The starting design is an antibody Fv that sits against a mostly helical face of a bacteriocin immunity protein from Companilactobacillus.

Target sequence: MNEKKLFSEINRACANPEIERDIEIRSSLLKFARQLEDGTNYKLICVRLSNYISFYLASHWLRAPQALLDLGQDIKDDADEYRGVTSGDVLVDGILS

Starting design: VH: QVQLQESGPGLVKPSETLSLTCTVSGFSISDYDWHWVRQAPGKGLEWLGVITDDEETYYNTPFTSRLTISVDTSKNQFSLKLSSVTAADTAVYYCARERLSYFDHWGQGTLVTVSS VL: EIVLTQSPDFQSVTPKEKVTITCRASQSIGFLLHWYQQKPDQSPKLLIKHATTLASGIPSRFSGSGSGTDFTLTINSLEAEDAATYYCQQDSGSPFTFGQGTKLEIK

Computed backbone of the complex, before any changes:
């Protein structure tokens, strides 16, 4: 994952019909996209986005549009790396060993 | 200040190869994605292709058999070669820098005429 | 391929009037829609990025709106210097595509 790929994935989620219809999710994703464009470290944005998705799930009985879940999965390793936590492995450029 | 400048022959004969170079100043060419866009006289903009910061290339479908985009990092340049040209390839050719899906910097453009 | 269709193709406009140009995408492109201004014999110039964000140095009379498939460029009080051709562009799907252009002239 890098800045460009994260930006593209956020847009792909926004273009998904379930998210496109949900103004609250779409507005939150657009806010993260703007932060990324403004120069915020992309791994920090991965952390913020991962936290948002966790909050969304907790407040919606662990239900979310599949596109939001897929986005959460794609950013997980970079978010964990930024927090200084790995899944028990040494990270190299966001890749678990 | 980022600046882009197209260079190359303004006249190319039919069936030959059109060759252009974009010289970049102000930034390292390896930090961005770089595009070629053209505009036939009196017509709209047409995207040709891109070379990414990791040197991958993607071409618009009509050009996949004729177009080559390459980079020379030592000269801070990227180049266009379009083979087997016809009069339909007469256009102003622009190089452009991409930032997060939009083109924030464009060259001046150079007119290439394909004529016998 | 994602087709961008602009409306109108041409418009003759009185100074100080509000101008609206639309861009319709053949499928949803999220927010990855950009607007460019091109004056005669000049390179395109970025006006609006990511549907709604004004590019640096662009006068506030320009604004963008929309998401998904329907996008709008608005000039709230047209000035003589705004006579140009306007293009929308997307990169939500390969390849990059431009709208066919909208030419604005001053009455």
């Amino acid at each position: 994952m890098n800045e460009k790929k994260l930006f593209s994935e956020i847009n792909r989620a926004c273009a998904n019909p379930e998210i496109e219809r949900d103004i609250e999710i779409r507005s939150s994703l657009l806010k993260f996209a703007r932060q990324l464009e403004d120069g915020t470290n992309y791994k920090l944005i991965c952390v913020r986005l991962s936290n948002y998705i966790s909050f969304y799930l907790a407040s919606h009985w662990l239900r979310a549009p599949q596109a939001l879940l897929d986005l959460g999965q794609d950013i997980k390793d970079d978010a964990d790396e930024y927090r200084g936590v790995t899944s028990g492995d040494v990270l190299v450029d966001g890749i678990l060993s | 200040q980022v600046q882009l400048q197209e260079s190359g022959p303004g006249l190319v004969k039919p069936s030959e190869t059109l060759s252009l170079t974009c010289t970049v100043s102000g930034f390292s060419i390896s930090d961005y994605d770089w595009h070629w866009v053209r505009q036939a006289p009196g017509k709209g903009l047409e995207w040709l292709g891109v070379i990414t910061d990791d040197e991958e290339t993607y071409y618009n479908t009509p050009f996949t058999s004729r177009l080559t985009i390459s980079v020379d990092t030592s000269k801070n340049q990227f180049s266009l070669k379009l083979s087997s040209v016809t009069a339909a390839d007469t256009a102003v050719y622009y190089c452009a820098r991409e930032r997060l899906s939009y083109f924030d910097h464009w060259g001046q453009g150079t007119l290439v005429t394909v004529s016998s | 391929e994602i087709v961008l269709t602009q409306s109108p193709d041409f418009q003759s406009v009185t100074p100080k009037e509000k101008v609206t140009i639309t861009c319709r995408a053949s499928q949803s492109i999220g927010f990855l829609l950009h607007w460019y201004q091109q004056k005669p014999d000049q390179s395109p110039k970025l006006l609006i990025k990511h549907a709604t964000t004004l590019a640096s140095g662009i006068p506030s009379r320009f604004s963008g709106s929309g998401s998904g498939t329907d996008f709008t460029l608005t000039i709230n009080s047209l000035e003589a210097e705004d006579a140009a051709t306007y293009y929308c562009q997307q990169d939500s799907g390969s390849p990059f595509t431009f709208g066919q252009g909208t030419k604005l002239e001053i009455k």

Binder residues are marked HC (heavy chain) or LC (light chain), and unmarked residues belong to the target. Numbering is sequential along each chain. All structures and binding outcomes here come from computation, and none has been measured.

The light chain's CDR-L1 loop lays LC F31 against F7, I10, N11, C14, L30 and A33. N11 hydrogen-bonds to LC S92 and to the backbones of LC I29 and LC F31. E37 forms a salt bridge with LC K49 and hydrogen bonds with LC H50 and HC Y102, while K4 pairs with HC D33.

## Candidate 1: LC K49T

The framework change LC K49T lowers predicted affinity. Lysine lies against E37 and balances its negative charge, which a short, neutral threonine cannot do. The candidate cannot be placed reliably on the target, so the lost salt bridge is only a likely explanation.

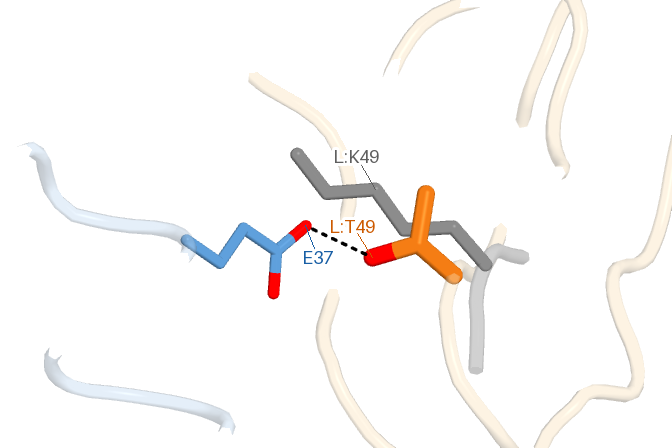
LC K49T beside E37, with the old side chain in gray, the new one in orange and the target in blue. Only one of the repeated predictions is pictured each time, with dashes for its possible hydrogen bonds; only those that persist from model to model count as bonds in the text.

## Candidate 2: HC R99T and HC Y102F

With HC R99T and HC Y102F in CDR-H3, the design ranks worse. The arginine hydrogen-bonds to the backbone of E37, and the tyrosine also bonds to that residue. Neither replacement keeps a steady contact, and HC L100 loses touch with E37, although HC E98 gains a salt bridge to K4. A looser hold on E37 is the probable cost, but the two changes cannot be judged separately.

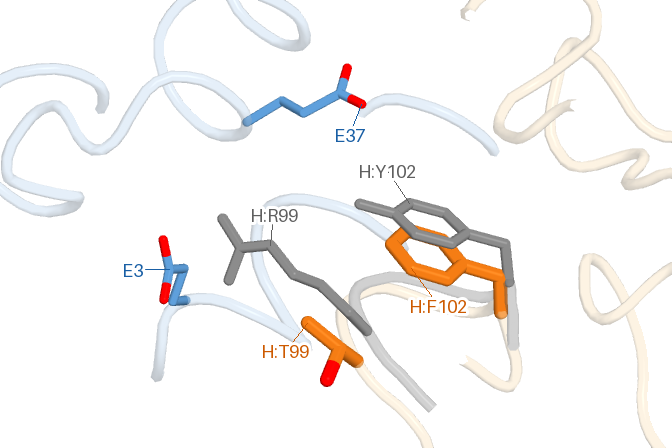
HC R99T and HC Y102F with target residues E3 and E37.

## Candidate 3: LC L32Y

Predicted binding is reduced by LC L32Y in CDR-L1. Leucine rests against F7 and N11. Tyrosine keeps both, reaches S8 and hydrogen-bonds to the backbones of F7 and S8, while HC E98 again pairs with K4. These gains do not explain the outcome, a reminder that added contacts need not improve a design.

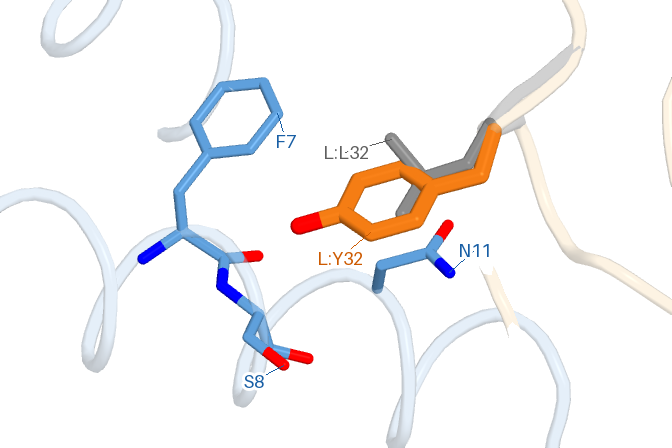
LC L32Y with target residues F7, S8 and N11.

## Candidate 4: LC L32V and LC T53Q

Combining LC L32V with LC T53Q gives higher predicted affinity, and this candidate replaces the starting design as the current lead. The smaller valine keeps N11 but gives up F7. In CDR-L2, glutamine reaches R34 from a position where threonine has no stable contact. Either change, or both, could account for the gain.

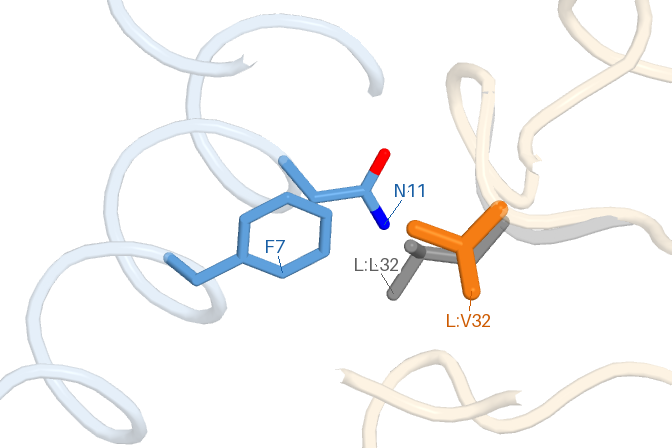
LC L32V with target residues F7 and N11.

## Candidate 5: LC G30D

LC G30D ranks far worse than the current lead. This CDR-L1 glycine just grazes N11, C14 and A15, and with aspartate no dependable bound arrangement emerges. A glycine so close to the target may leave no room for a side chain, especially a charged one, or the loop may need its backbone flexibility.

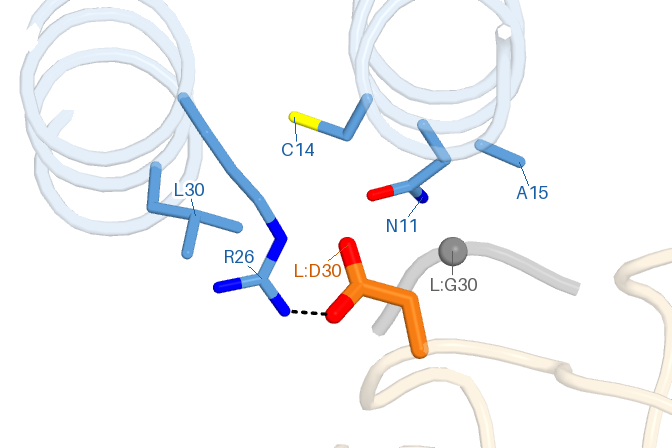
LC G30D with target residues N11, C14, A15, R26 and L30.

## Candidate 6: HC Y102K and LC F31T

Together, HC Y102K and LC F31T sharply reduce predicted binding. They remove the tyrosine that bonds to E37 and the phenylalanine that covers the largely nonpolar patch around F7, I10 and L30. The new complex is too uncertain to read contacts from. Threonine seems too small to replace the ring, but either change could be responsible.

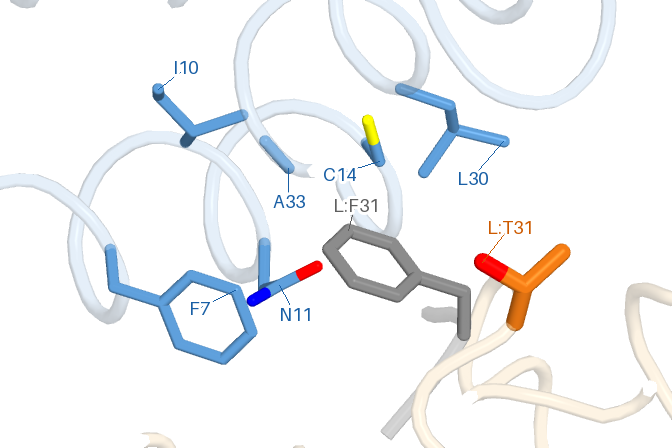
LC F31T with target residues F7, I10, N11, C14, L30 and A33.

## Candidate 7: LC Q53L

LC Q53L improves predicted binding and joins LC V32 in the current lead. Leucine only brushes R34, where glutamine makes fuller contact. The gains appear elsewhere: HC R99 bonds to the backbone of L36, HC L100 settles against L36, and LC V32 reaches F7. Leucine may therefore help by letting the whole Fv sit a little differently.

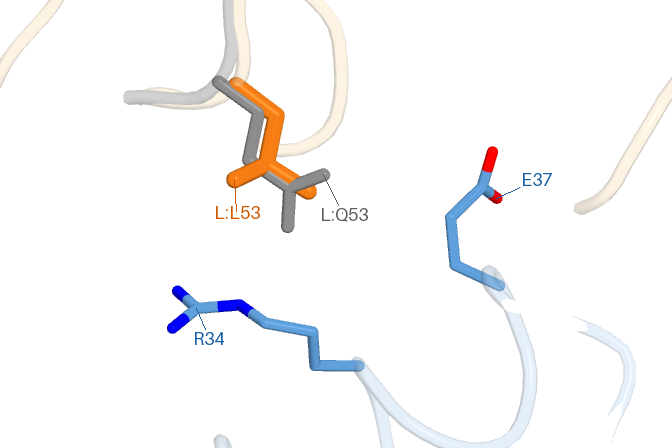
LC Q53L with target residues R34 and E37.

## Candidate 8: LC V32G

Predicted affinity is much lower with LC V32G. Valine's packing against F7 and N11 gives way to a backbone hydrogen bond with N11. The heavy chain loses its L36 contacts, and K4 trades HC D53 for HC E98 as a partner, while LC S28 gains contact with A15. The small nonpolar side chain probably both fills space and steadies the loop.

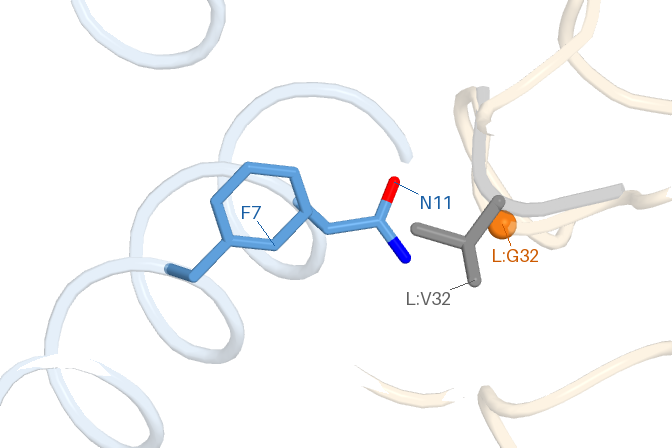
LC V32G with target residues F7 and N11.

## Candidate 9: HC S30G

HC S30G leaves predicted binding essentially unchanged, and the current lead stays. Neither serine nor glycine at this CDR-H1 position engages the target consistently, so removing the hydroxyl appears to cost the interface little.

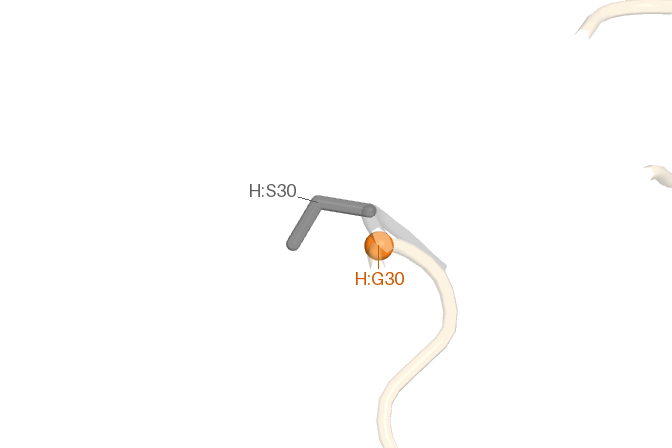
HC S30G, with no target residue near enough to be drawn.

## Candidate 10: LC S92W

The design carrying LC S92W in CDR-L3 ranks worse. Serine hydrogen-bonds to N11, whereas tryptophan spreads over N11, R12 and A15 without that bond. The broader contact apparently fails to repay the lost polar interaction or the cost of fitting a bulky ring.

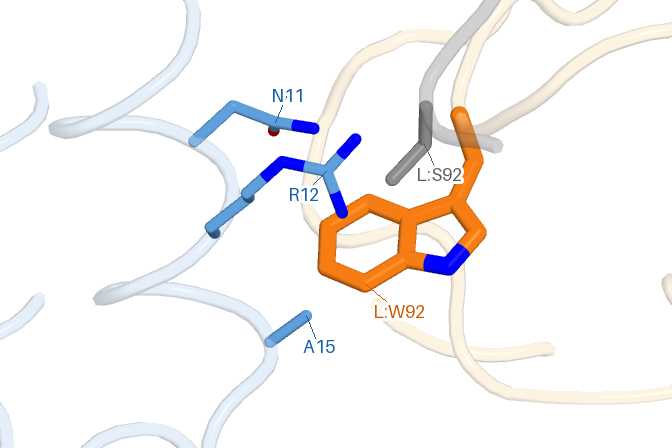
LC S92W with target residues N11, R12 and A15.

## Candidate 11: LC I29V

With LC I29V, predicted affinity is about the same, and the change is not kept. Both residues bond to N11 through the backbone of CDR-L1, which probably explains why trimming the side chain matters so little.

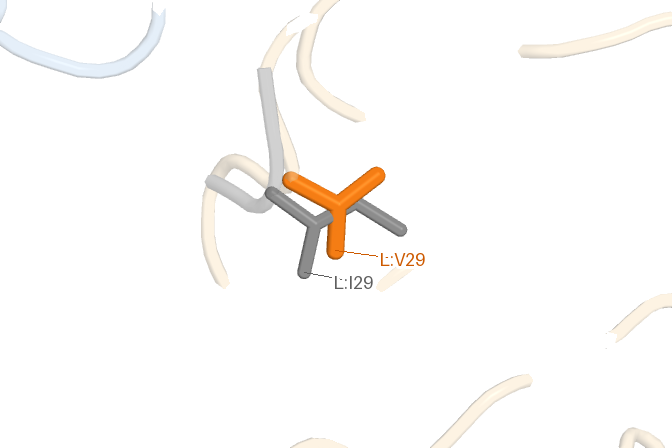
LC I29V, with no target residue close enough to show.

## Candidate 12: LC F31P and LC S92T

Pairing LC F31P with LC S92T greatly reduces predicted binding. Both original residues bond to N11, and the candidate has no trustworthy placement on the target. Proline removes the aromatic ring and the backbone NH, whereas threonine retains a hydroxyl. Chemistry points to proline as the cause, though this pair alone cannot establish it.

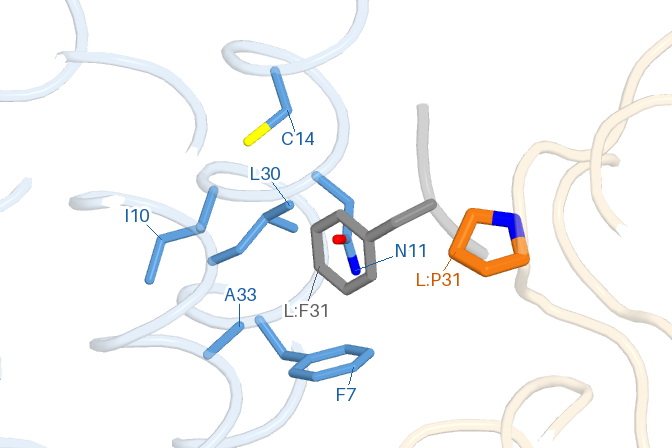
LC F31P with target residues F7, I10, N11, C14, L30 and A33.

## Candidate 13: HC T52D

HC T52D in CDR-H2 ranks about level with the current lead and is not carried forward. Threonine makes no lasting contact, and aspartate only skims K4. The charges are complementary, but proximity without a salt bridge seems to add little.

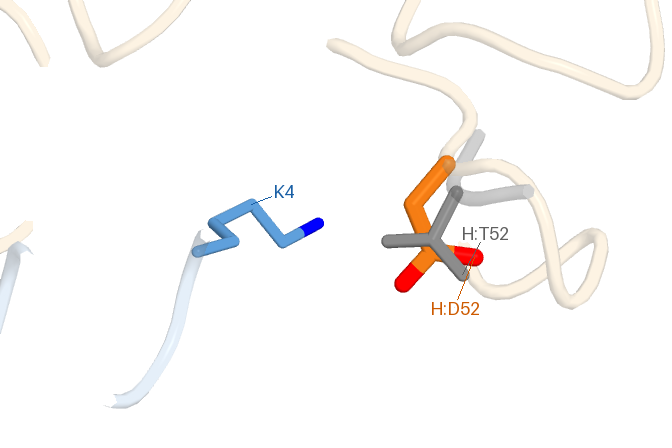
HC T52D with target residue K4.

## Candidate 14: LC V32Q

LC V32Q brings far lower predicted affinity. Valine sits against F7 and N11, while the glutamine version yields no credible bound structure. Alongside the tyrosine and glycine results, this suggests that the position suits a compact aliphatic side chain.

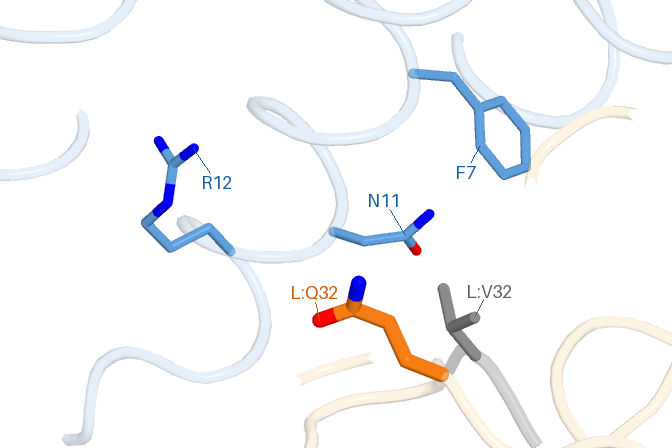
LC V32Q with target residues F7, N11 and R12.

## Candidate 15: LC S92T

On its own, LC S92T leaves predicted binding about unchanged, so the current lead keeps serine. Threonine preserves the hydrogen bond to N11 that tryptophan loses. Its tolerance here also points to LC F31P as the main source of the loss in candidate 12.

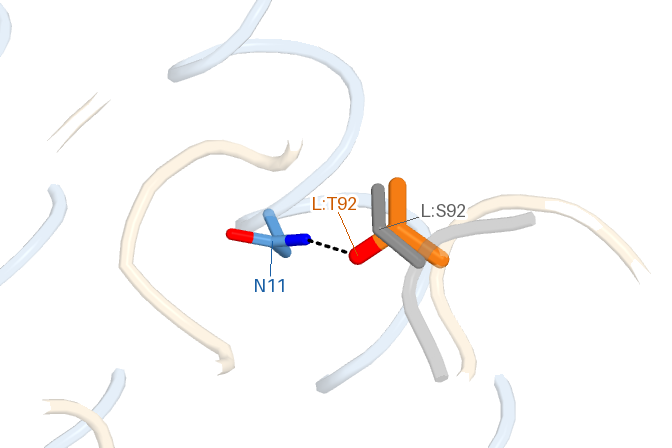
LC S92T with target residue N11.

## Candidate 16: HC D33E

Predicted affinity holds roughly steady with HC D33E in CDR-H1, and the change is not adopted. The longer glutamate keeps the salt bridge to K4 and also lies against it. HC E98 replaces HC D53 as another K4 partner, and LC F31 loses contact with I10. Either acid seems able to serve here.

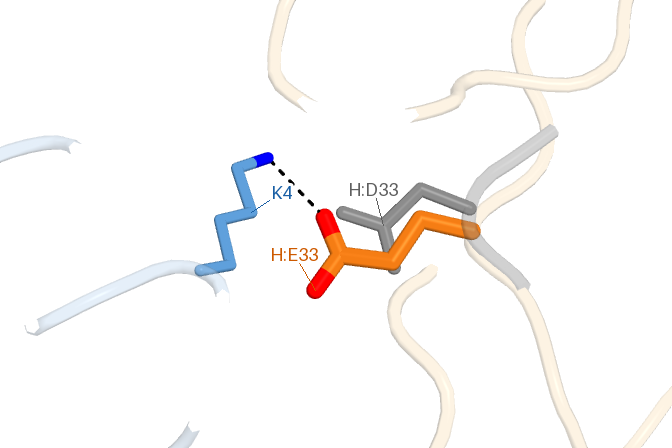
HC D33E with target residue K4.

## Candidate 17: LC H50M

LC H50M in CDR-L2 ranks better and becomes the current lead. Histidine touches F7 and E37, and methionine keeps both while extending to A33 and R34. Its flexible, nonpolar chain plausibly follows this surface better than a rigid ring. Elsewhere, HC E98 and HC L100 engage K4 and the LC V32 backbone bonds to N11, while HC D53 lets go of K4 and HC L100 leaves L36.

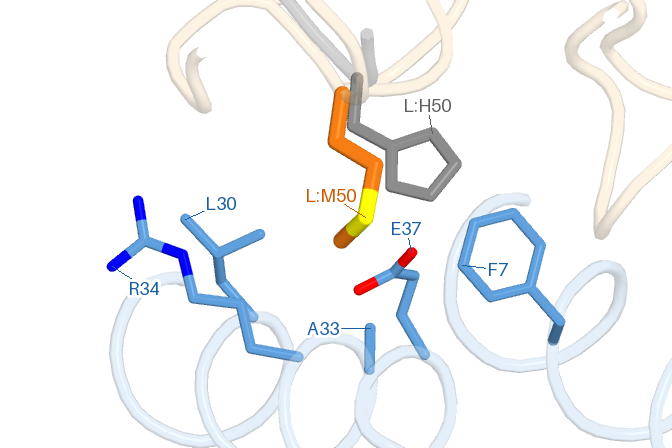
LC H50M with target residues F7, L30, A33, R34 and E37.

## The final design

Candidate 17 is the best overall. It carries LC L32V, LC H50M and LC T53L, the last reached by way of glutamine, and it ranks far better than the start, with a confidently predicted interface.

Final design: VH: QVQLQESGPGLVKPSETLSLTCTVSGFSISDYDWHWVRQAPGKGLEWLGVITDDEETYYNTPFTSRLTISVDTSKNQFSLKLSSVTAADTAVYYCARERLSYFDHWGQGTLVTVSS VL: EIVLTQSPDFQSVTPKEKVTITCRASQSIGFVLHWYQQKPDQSPKLLIKMATLLASGIPSRFSGSGSGTDFTLTINSLEAEDAATYYCQQDSGSPFTFGQGTKLEIK

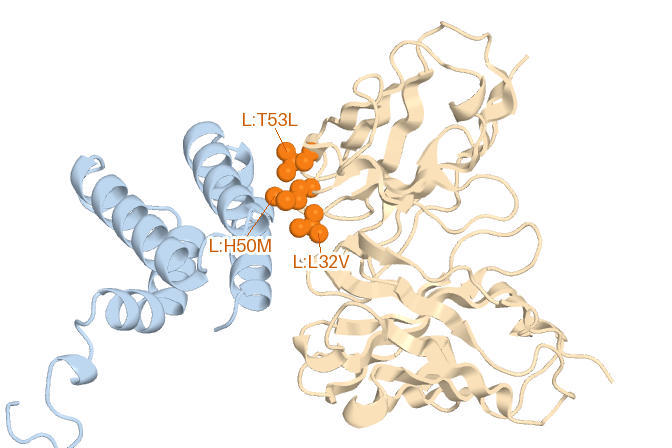
The whole final complex, with the target in pale blue, the binder in pale orange and the side chains that differ from the start as orange spheres.

## What this target wants

The predictions favor nonpolar cover for the surface around F7, L30, A33 and R34. That means keeping the aromatic LC F31, with a compact valine at LC 32, methionine at LC 50 and leucine at LC 53. They also favor hydrogen bonds to N11, supplied by the CDR-L1 backbone and a small hydroxyl side chain, serine or threonine, at LC 92.

Around this core, the best-ranked design matches the target's charges. LC K49 and HC Y102 meet E37, while HC R99 pairs with E3 and bonds to the backbones of L36 and E37. Beside it, the nonpolar HC L100 lies across E3, K4, F7 and E37. K4 takes acidic partners at HC 98 and HC 33, and the latter can be aspartate or glutamate.

The changes tried at HC 30, HC 52 and LC 29 make little difference. The predictions disfavor removing the partners of E37, replacing LC G30 with aspartate, giving up the ring of LC F31, placing tryptophan at LC 92, and putting glycine, glutamine or tyrosine at LC 32.